Tuning an antibody against a GIY-YIG nuclease family protein

An arginine on one of the target's helices meets both acidic and aromatic side chains from the starting antibody's light chain. The target is a GIY-YIG nuclease family protein from Alphaproteobacteria, possibly a single domain of it, and the binder is an antibody Fv. All structures and outcomes here are computed predictions, not experimental findings.

Target sequence: MNKDDRKAAITAYKERKPKAAIYAIRCTAADALWVGPTLNPDSVQNRIWFTLRFGNHPNRDLQQAWTAHGADAFAIETLELFEPDADRYLRDNQLKDRAAHWRSKLDARPV

Starting design: VH: QVQLVQSGAEVKKPGASVKVSCKASGYTSTDYAIHWVRQAPGQGLEWMGYITPDKGKTKYAQNFQDRVTMTRDTSISTAYMELSRLRSDDTAVYYCARGIDEGDYTFWFAYWGQGTTVTVSS VL: DIVMSQSPSSLSASVGDRVTITCKSSQSVLDSLLQDYRLAWYQQKPGKSPKLLIYWTVDRASGVPDRFSGSGSGTDFTLTISSLQPEDFATYYCQQDLKGTTFGQGTKLEIK

Predicted starting complex, target first:
């Protein structure tokens, strides 16, 4: 691979389209399921787990379950990947609608 | 590498208008808005609004709604901000800015133009 | 309109010091959809454009040294520089983007 090819590969990587996801957090000990959207699917688990370990996740229901049962009782999975809308307001509606669909389908709580 | 290059400094009299340009390069995505932020001497940052380059959709901060016009020329990847009915307190550095690469719907500006100084004096 | 208030307005410190700067919002900056706080930090040196340091309260932007860290929740947020370097003397701004976007008034960090 010559320098021009390497430069083109770096440029293509930097210009790749972002991804969005709907994810589910499961606590087996509490038989509980939470579904939410993210614009950063590659980092969402690390971010949520860090916040829960620190003890200040804004969802009190989720935080209480984590505190009661510990990290080993928790798992996260991706339910859907999709391309987010470029417009901020259409993107917000897209995230809401897809998360609500999955929450209804799985009888899950919001994150 | 993402680059935003702005037009040069301007000196204007009260009541005039100024039009600042911002030429974008180093990325092919058309999904990033160009924002405008100003900074008066010795003061903080004040967001003015944005324009989307593909559809020309604009949103202006309330304080600028009746005096600012943002436009673009997609053929040369250039955005414009025009501020009319200038006053001495419009003296500031005007920046164009673009959000982070991740494509979040956030206004967190990872890339900035070099700034354009606009001086309004009689 | 969400008002962002920084403190202190200025501070003096020596190289190697641990520095904290606080930012308080007039209302919560929690994005209830994404369950995250819409808070960023910028560094600005005289005559230069602002540089994004931190976004989503805790995420370092590309190329930002790990001595910079963010924390906070609700309305109260902190930027910490763990061991101050000569290049860190600058003005720092917080920013919210939950409702439009607004910046704090700035905190000037000066050499002691």
């Amino acid at each position: 691979m010559n320098k021009d090819d390497r430069k083109a590969a770096i440029t293509a990587y930097k210009e790749r389209k972002p991804k969005a996801a709907i994810y589910a957090i499961r606590c087996t000990a509490a038989d509980a399921l939470w579904v939410g959207p993210t614009l950063n699917p590659d980092s969402v688990q690390n971010r949520i787990w860090f916040t829960l370990r620190f003890g200040n996740h804004p969802n009190r229901d989720l935080q209480q379950a984590w505190t009661a049962h510990g990290a080993d009782a928790f798992a996260i999975e991706t339910l859907e990947l999709f391309e987010p809308d470029a417009d901020r307001y259409l993107r917000d509606n897209q995230l809401k609608d897809r998360a609500a669909h999955w929450r209804s389908k799985l009888d899950a709580r919001p994150v | 590498q993402v680059q935003l290059v702005q037009s040069g400094a301007e000196v204007k009299k009260p009541g005039a208008s100024v039009k600042v340009s911002c030429k974008a390069s180093g990325y092919t995505s058309t999904d990033y808005a160009i924002h405008w932020v100003r900074q008066a001497p010795g003061q903080g940052l004040e967001w003015m609004g944005y324009i989307t380059p593909d559809k020309g959709k604009t949103k202006y901060a309330q304080n600028f709604q009746d005096r600012v016009t943002m436009t673009r020329d997609t053929s040369i990847s250039t955005a414009y901000m025009e501020l009319s009915r200038l006053r001495s307190d419009d003296t500031a550095v005007y920046y164009c800015a673009r959000g982070i690469d991740e494509g979040d719907y956030t206004f967190w500006f990872a890339y900035w133009g070099q700034g354009t100084t606009v001086t309004v004096s009689s | 309109d969400i008002v962002m208030s920084q403190s202190p307005s200025s501070l003096s410190a020596s190289v190697g010091d641990r520095v904290t700067i606080t930012c308080k919002s007039s209302q919560s900056v929690l994005d209830s959809l994404l369950q995250d706080y819409r808070l960023a930090w910028y560094q600005q040196k005289p005559g230069k454009s602002p540089k994004l340091l931190i976004y989503w309260t805790v995420d370092r932007a590309s190329g930002v040294p790990d001595r910079f860290s963010g924390s906070g929740s609700g309305t109260d947020f902190t930027l910490t520089i763990s061991s101050l370097q000569p290049e860190d003397f600058a003005t720092y701004y917080c920013q919210q983007d939950l409702k439009g976007t607004t910046f704090g008034q700035g905190t000037k960090l000066e050499i002691k």

Numbering runs sequentially along each chain rather than following an antibody scheme. Binder residues are marked heavy or light, and all others belong to the target. Each round mutates the incumbent, the best design so far.

1. Heavy Glu102, in CDR-H3, only grazes target Pro18 and Asn40. What does heavy E102L do? Result: The variant ranks about level with the incumbent, which stays. The leucine just brushes Pro18, probably too lightly to matter, and heavy Asp104 loses its backbone hydrogen bond to Arg91.

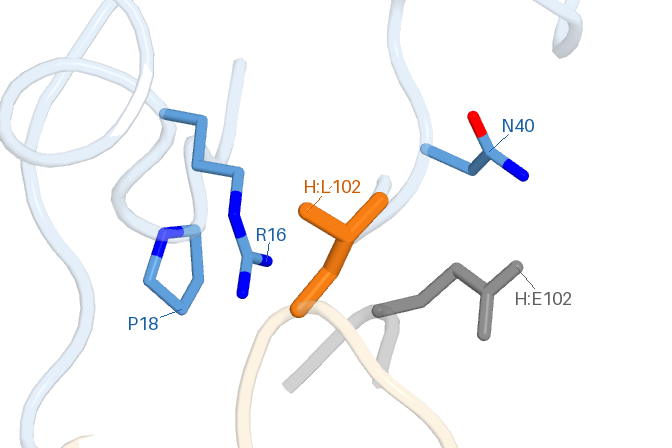
Heavy E102L near target Arg16, Pro18 and Asn40, with the old side chain gray, the new one orange and target residues blue. Each close-up shows one of several predicted models, with close polar atoms joined by dashes; the description keeps to bonds found in a majority of the models.

2. Heavy Asp104 makes that backbone hydrogen bond to Arg91, while light Ser32 has no lasting target contact. How does heavy D104P/light S32D fare? Result: It ranks lower. The proline rests against Pro18 and the Arg91 bond is gone. Proline's rigid backbone may reshape CDR-H3, though the new light aspartate, also without a partner, could share the blame.

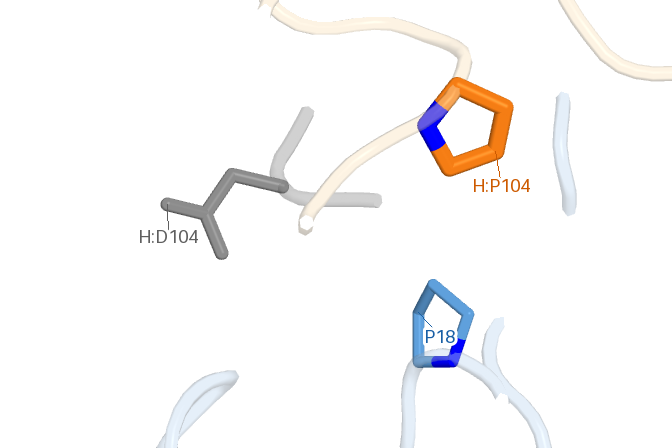
Heavy D104P beside target Pro18, with the old binder laid onto the new pose.

3. Light Asp36 forms a salt bridge with target Arg47, and light Trp56 lies against the same arginine and makes a backbone hydrogen bond to it. What follows from light D36Q/W56Y? Result: The pair ranks lower. The glutamine touches Arg47 without a salt bridge, the tyrosine finds no stable contact, and light Gln35 picks up His57. A looser hold on Arg47 is the likely cost.

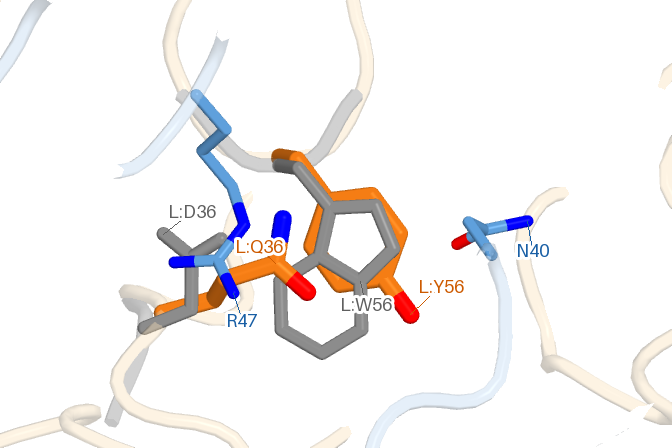
Light D36Q/W56Y with target Asn40 and Arg47.

4. Heavy Tyr50 skims target Tyr89, and heavy Tyr105 lies against Leu39 and Arg91. Where does heavy Y50L/Y105D land? Result: Lower than the incumbent. No reliable binding pose emerges, so new contacts are unknown. Trading the ring at heavy 105 for a small charged group plausibly removes useful packing, but neither mutation is tested alone.

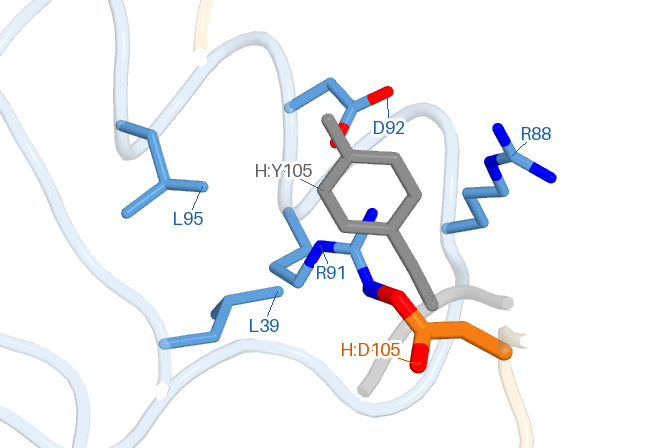
Heavy Y105D among target Leu39, Arg88, Arg91, Asp92 and Leu95.

5. Heavy Asp31 forms a salt bridge with target Lys17, whereas light Val29 has no regular target partner. What happens with heavy D31N/light V29I? Result: This design ranks higher and becomes the incumbent. Neither new residue holds a target contact. Heavy Asp104 trades its Arg91 bond for one to the Arg88 backbone, nearing the like-charged Asp87, and heavy Phe107 leaves Arg88. These shifts do not clearly explain the gain.

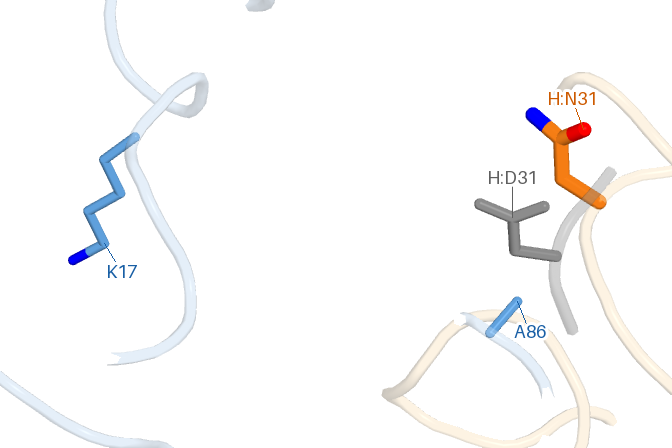
Heavy D31N with target Lys17 and Ala86.

6. Light Leu30 sits against target Pro58, and light Leu98 makes a backbone hydrogen bond to Arg88. How does the site respond to light L30K/L98D? Result: The variant ranks far lower and cannot be placed on the target with confidence. Burying a charge is costly, which may make either leucine's position a poor home for one.

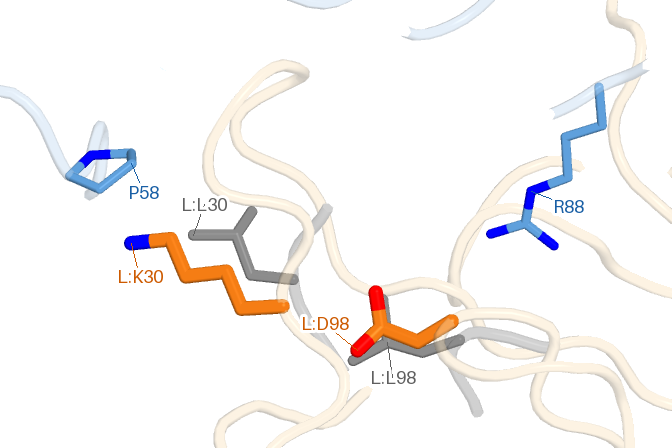
Light L30K/L98D with target Pro58 and Arg88.

7. Heavy Gly103 lightly touches target Ala86, and light Asp59 forms a salt bridge with Arg47. What comes of heavy G103R/light D59K? Result: Together they rank far lower, with no dependable pose. The lysine would presumably repel Arg47, and an arginine may not fit where glycine sits.

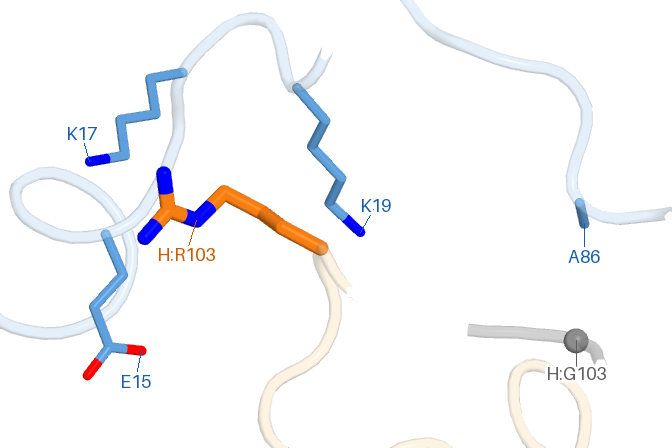
Heavy G103R laid onto the earlier design's pose, near target Glu15, Lys17, Lys19 and Ala86.

8. Heavy Lys57 pairs its charge with target Asp87, while light Gln35 rests on Val111. How does heavy K57Y/light Q35H compare? Result: It ranks far lower, and its placement is uncertain. Tyrosine cannot keep the salt bridge, a plausible cause, although the histidine ring may also fit badly.

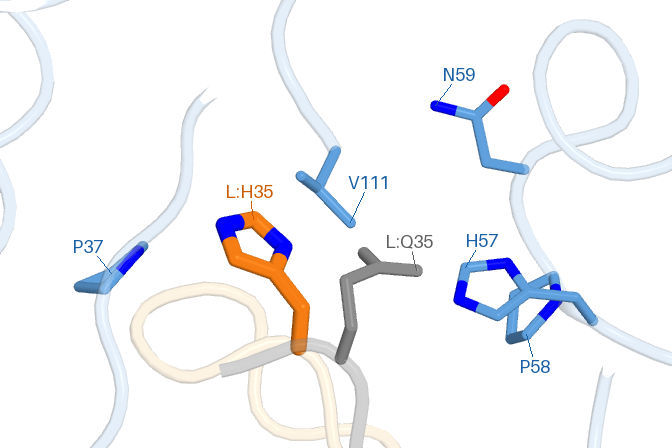
Light Q35H laid onto the earlier design's pose, near target Pro37, His57, Pro58, Asn59 and Val111.

9. Heavy Glu102 now grazes target Ala86, and light Leu33 nestles among Pro37, Asp92, Leu95 and Lys96. What does heavy E102L/light L33I bring? Result: Ranking far higher, it takes over as the incumbent. Heavy Leu102 packs against Pro18 and Ala86. Light Ile33 keeps Asp92 and Leu95, light Leu34 gains Thr38 and Leu95, and light Asp31 nears the like-charged Asp92. Better nonpolar fit is the likely reason. Heavy E102L made little difference in round 1, which hints at the isoleucine or the combination, but the background has since changed.

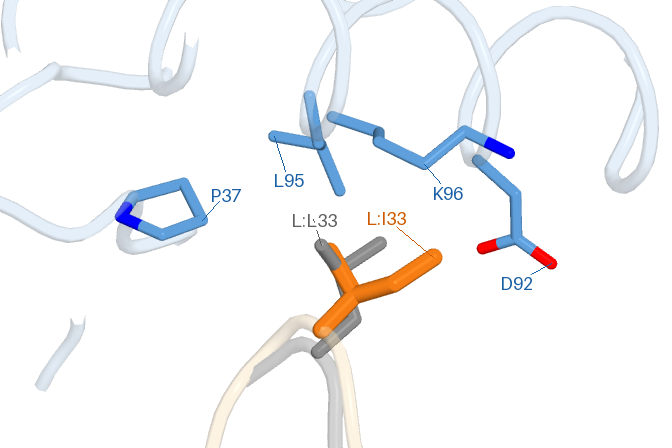
Light L33I among target Pro37, Asp92, Leu95 and Lys96.

10. In the incumbent, heavy Asp101 forms a salt bridge with target Arg91. What is the effect of heavy D101T? Result: This single mutation ranks far lower. Threonine scarcely reaches Arg91, and light Leu98 loses its bond to Arg88. Light Trp56 gains packing with Arg47 and light Ser73 a hydrogen bond to Asn56, but these apparently cannot replace the charge pair.

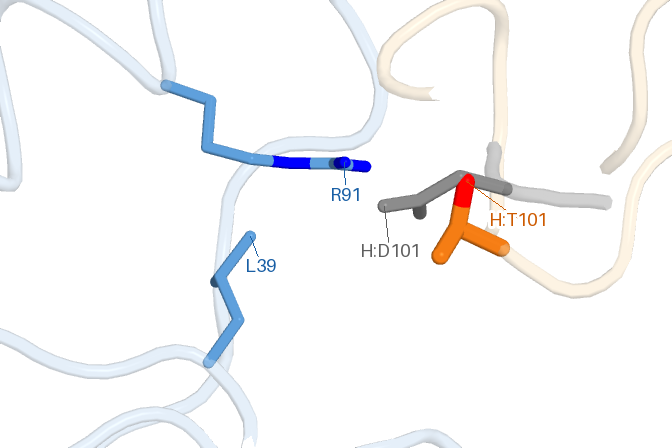
Heavy D101T with target Leu39 and Arg91.

11. Light Gln35 touches target Val111, and light Asp36 lies against Arg47 in a salt bridge. Where does light Q35L/D36Y stand? Result: It ranks lower. Both new side chains keep their neighbours, but the salt bridge disappears, as does the backbone hydrogen bond from light Trp56. As in round 3, touching Arg47 seems a poor substitute for matching its charge.

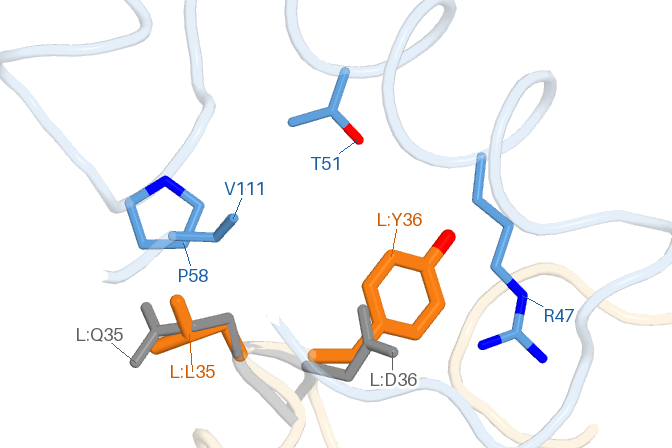
Light Q35L/D36Y with target Arg47, Thr51, Pro58 and Val111.

12. With light Gln35 still resting on target Val111, what does light Q35M do? Result: The design ranks higher and is the new incumbent. Methionine keeps Val111 and also reaches Pro58 and Asn59. Its flexible, unbranched, nonpolar chain probably follows this surface better than glutamine's amide does.

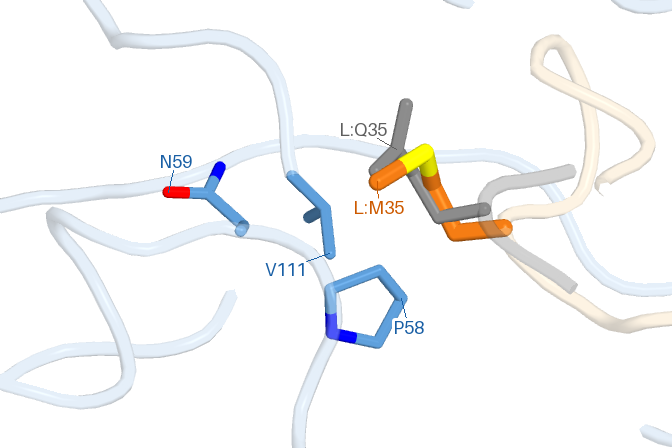
Light Q35M with target Pro58, Asn59 and Val111.

13. Heavy Tyr105 lies against target Leu39, Arg88 and Arg91, and light Ile33 against Asp92, Leu95 and Lys96. How does heavy Y105F/light I33L turn out? Result: It ranks far lower. Both positions keep their partners, the phenylalanine adding a backbone hydrogen bond to Arg88 and the leucine regaining Pro37. Arg88 also gains packing from heavy Phe107 and a salt bridge from light Asp97. However, heavy Asp101 loses its Arg91 salt bridge and heavy Leu102 leaves Ala86. The broken bridge echoes round 10 and may outweigh the gains, though either mutation could be responsible.

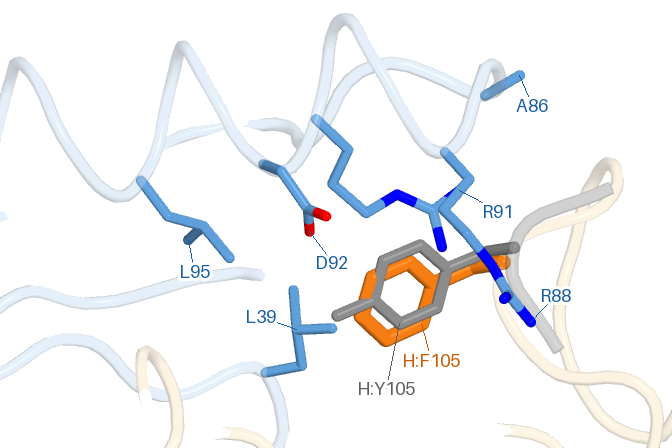
Heavy Y105F among target Leu39, Ala86, Arg88, Arg91, Asp92 and Leu95.

14. Light Met35 spans target Pro58, Asn59 and Val111, while light Arg38 sits near the similarly positive Arg88. What about light M35Y/R38Y? Result: The variant ranks far lower and yields no trustworthy pose. A stiff ring may not fit where methionine does, but the effect of replacing the arginine cannot be separated out.

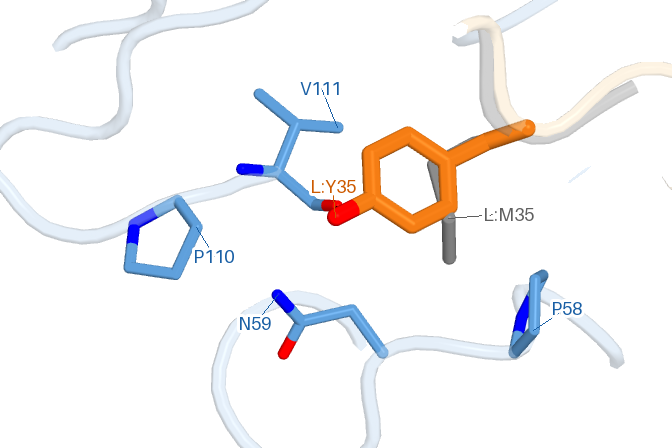
Light M35Y with target Pro58, Asn59, Pro110 and Val111.

The best design is the incumbent from round 12, carrying heavy D31N/E102L and light V29I/L33I/Q35M. It ranks far higher than the start, and its interface is predicted with confidence.

Final design: VH: QVQLVQSGAEVKKPGASVKVSCKASGYTSTNYAIHWVRQAPGQGLEWMGYITPDKGKTKYAQNFQDRVTMTRDTSISTAYMELSRLRSDDTAVYYCARGIDLGDYTFWFAYWGQGTTVTVSS VL: DIVMSQSPSSLSASVGDRVTITCKSSQSILDSILMDYRLAWYQQKPGKSPKLLIYWTVDRASGVPDRFSGSGSGTDFTLTISSLQPEDFATYYCQQDLKGTTFGQGTKLEIK

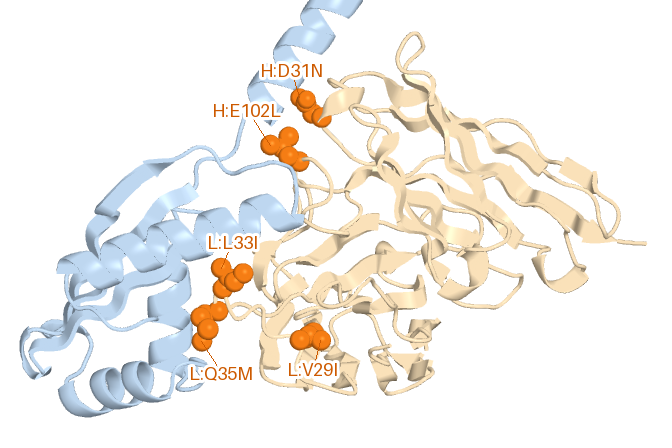
The whole final complex, with the target pale blue, the binder pale orange and side chains that differ from the start as orange spheres.

Against this target, the predictions favor matched charges: heavy Asp101 facing Arg91, light Asp36 and Asp59 facing Arg47, and heavy Lys57 facing Asp87. Only the first is tested alone. Hydrogen bonds involving backbone atoms tie light Trp56 to Arg47, and heavy Asp104, light Asp97 and light Leu98 to Arg88.

Around these, they favor well-fitted, largely nonpolar side chains. The clearest case is methionine at light 35, across Pro58, Asn59 and Val111. Support from paired mutations points to isoleucine at light 33 by Leu95, leucine at light 30 by Pro58, leucine at heavy 102 by Pro18 and Ala86, and tyrosine at heavy 105 by Leu39 and Arg91.

They disfavor designs that remove the acids facing Arg47 or Arg91, put charges at light 30 or heavy 105, or place rings at light 35. Even conservative swaps that add contacts can lower predicted binding when the Arg91 salt bridge is lost along the way.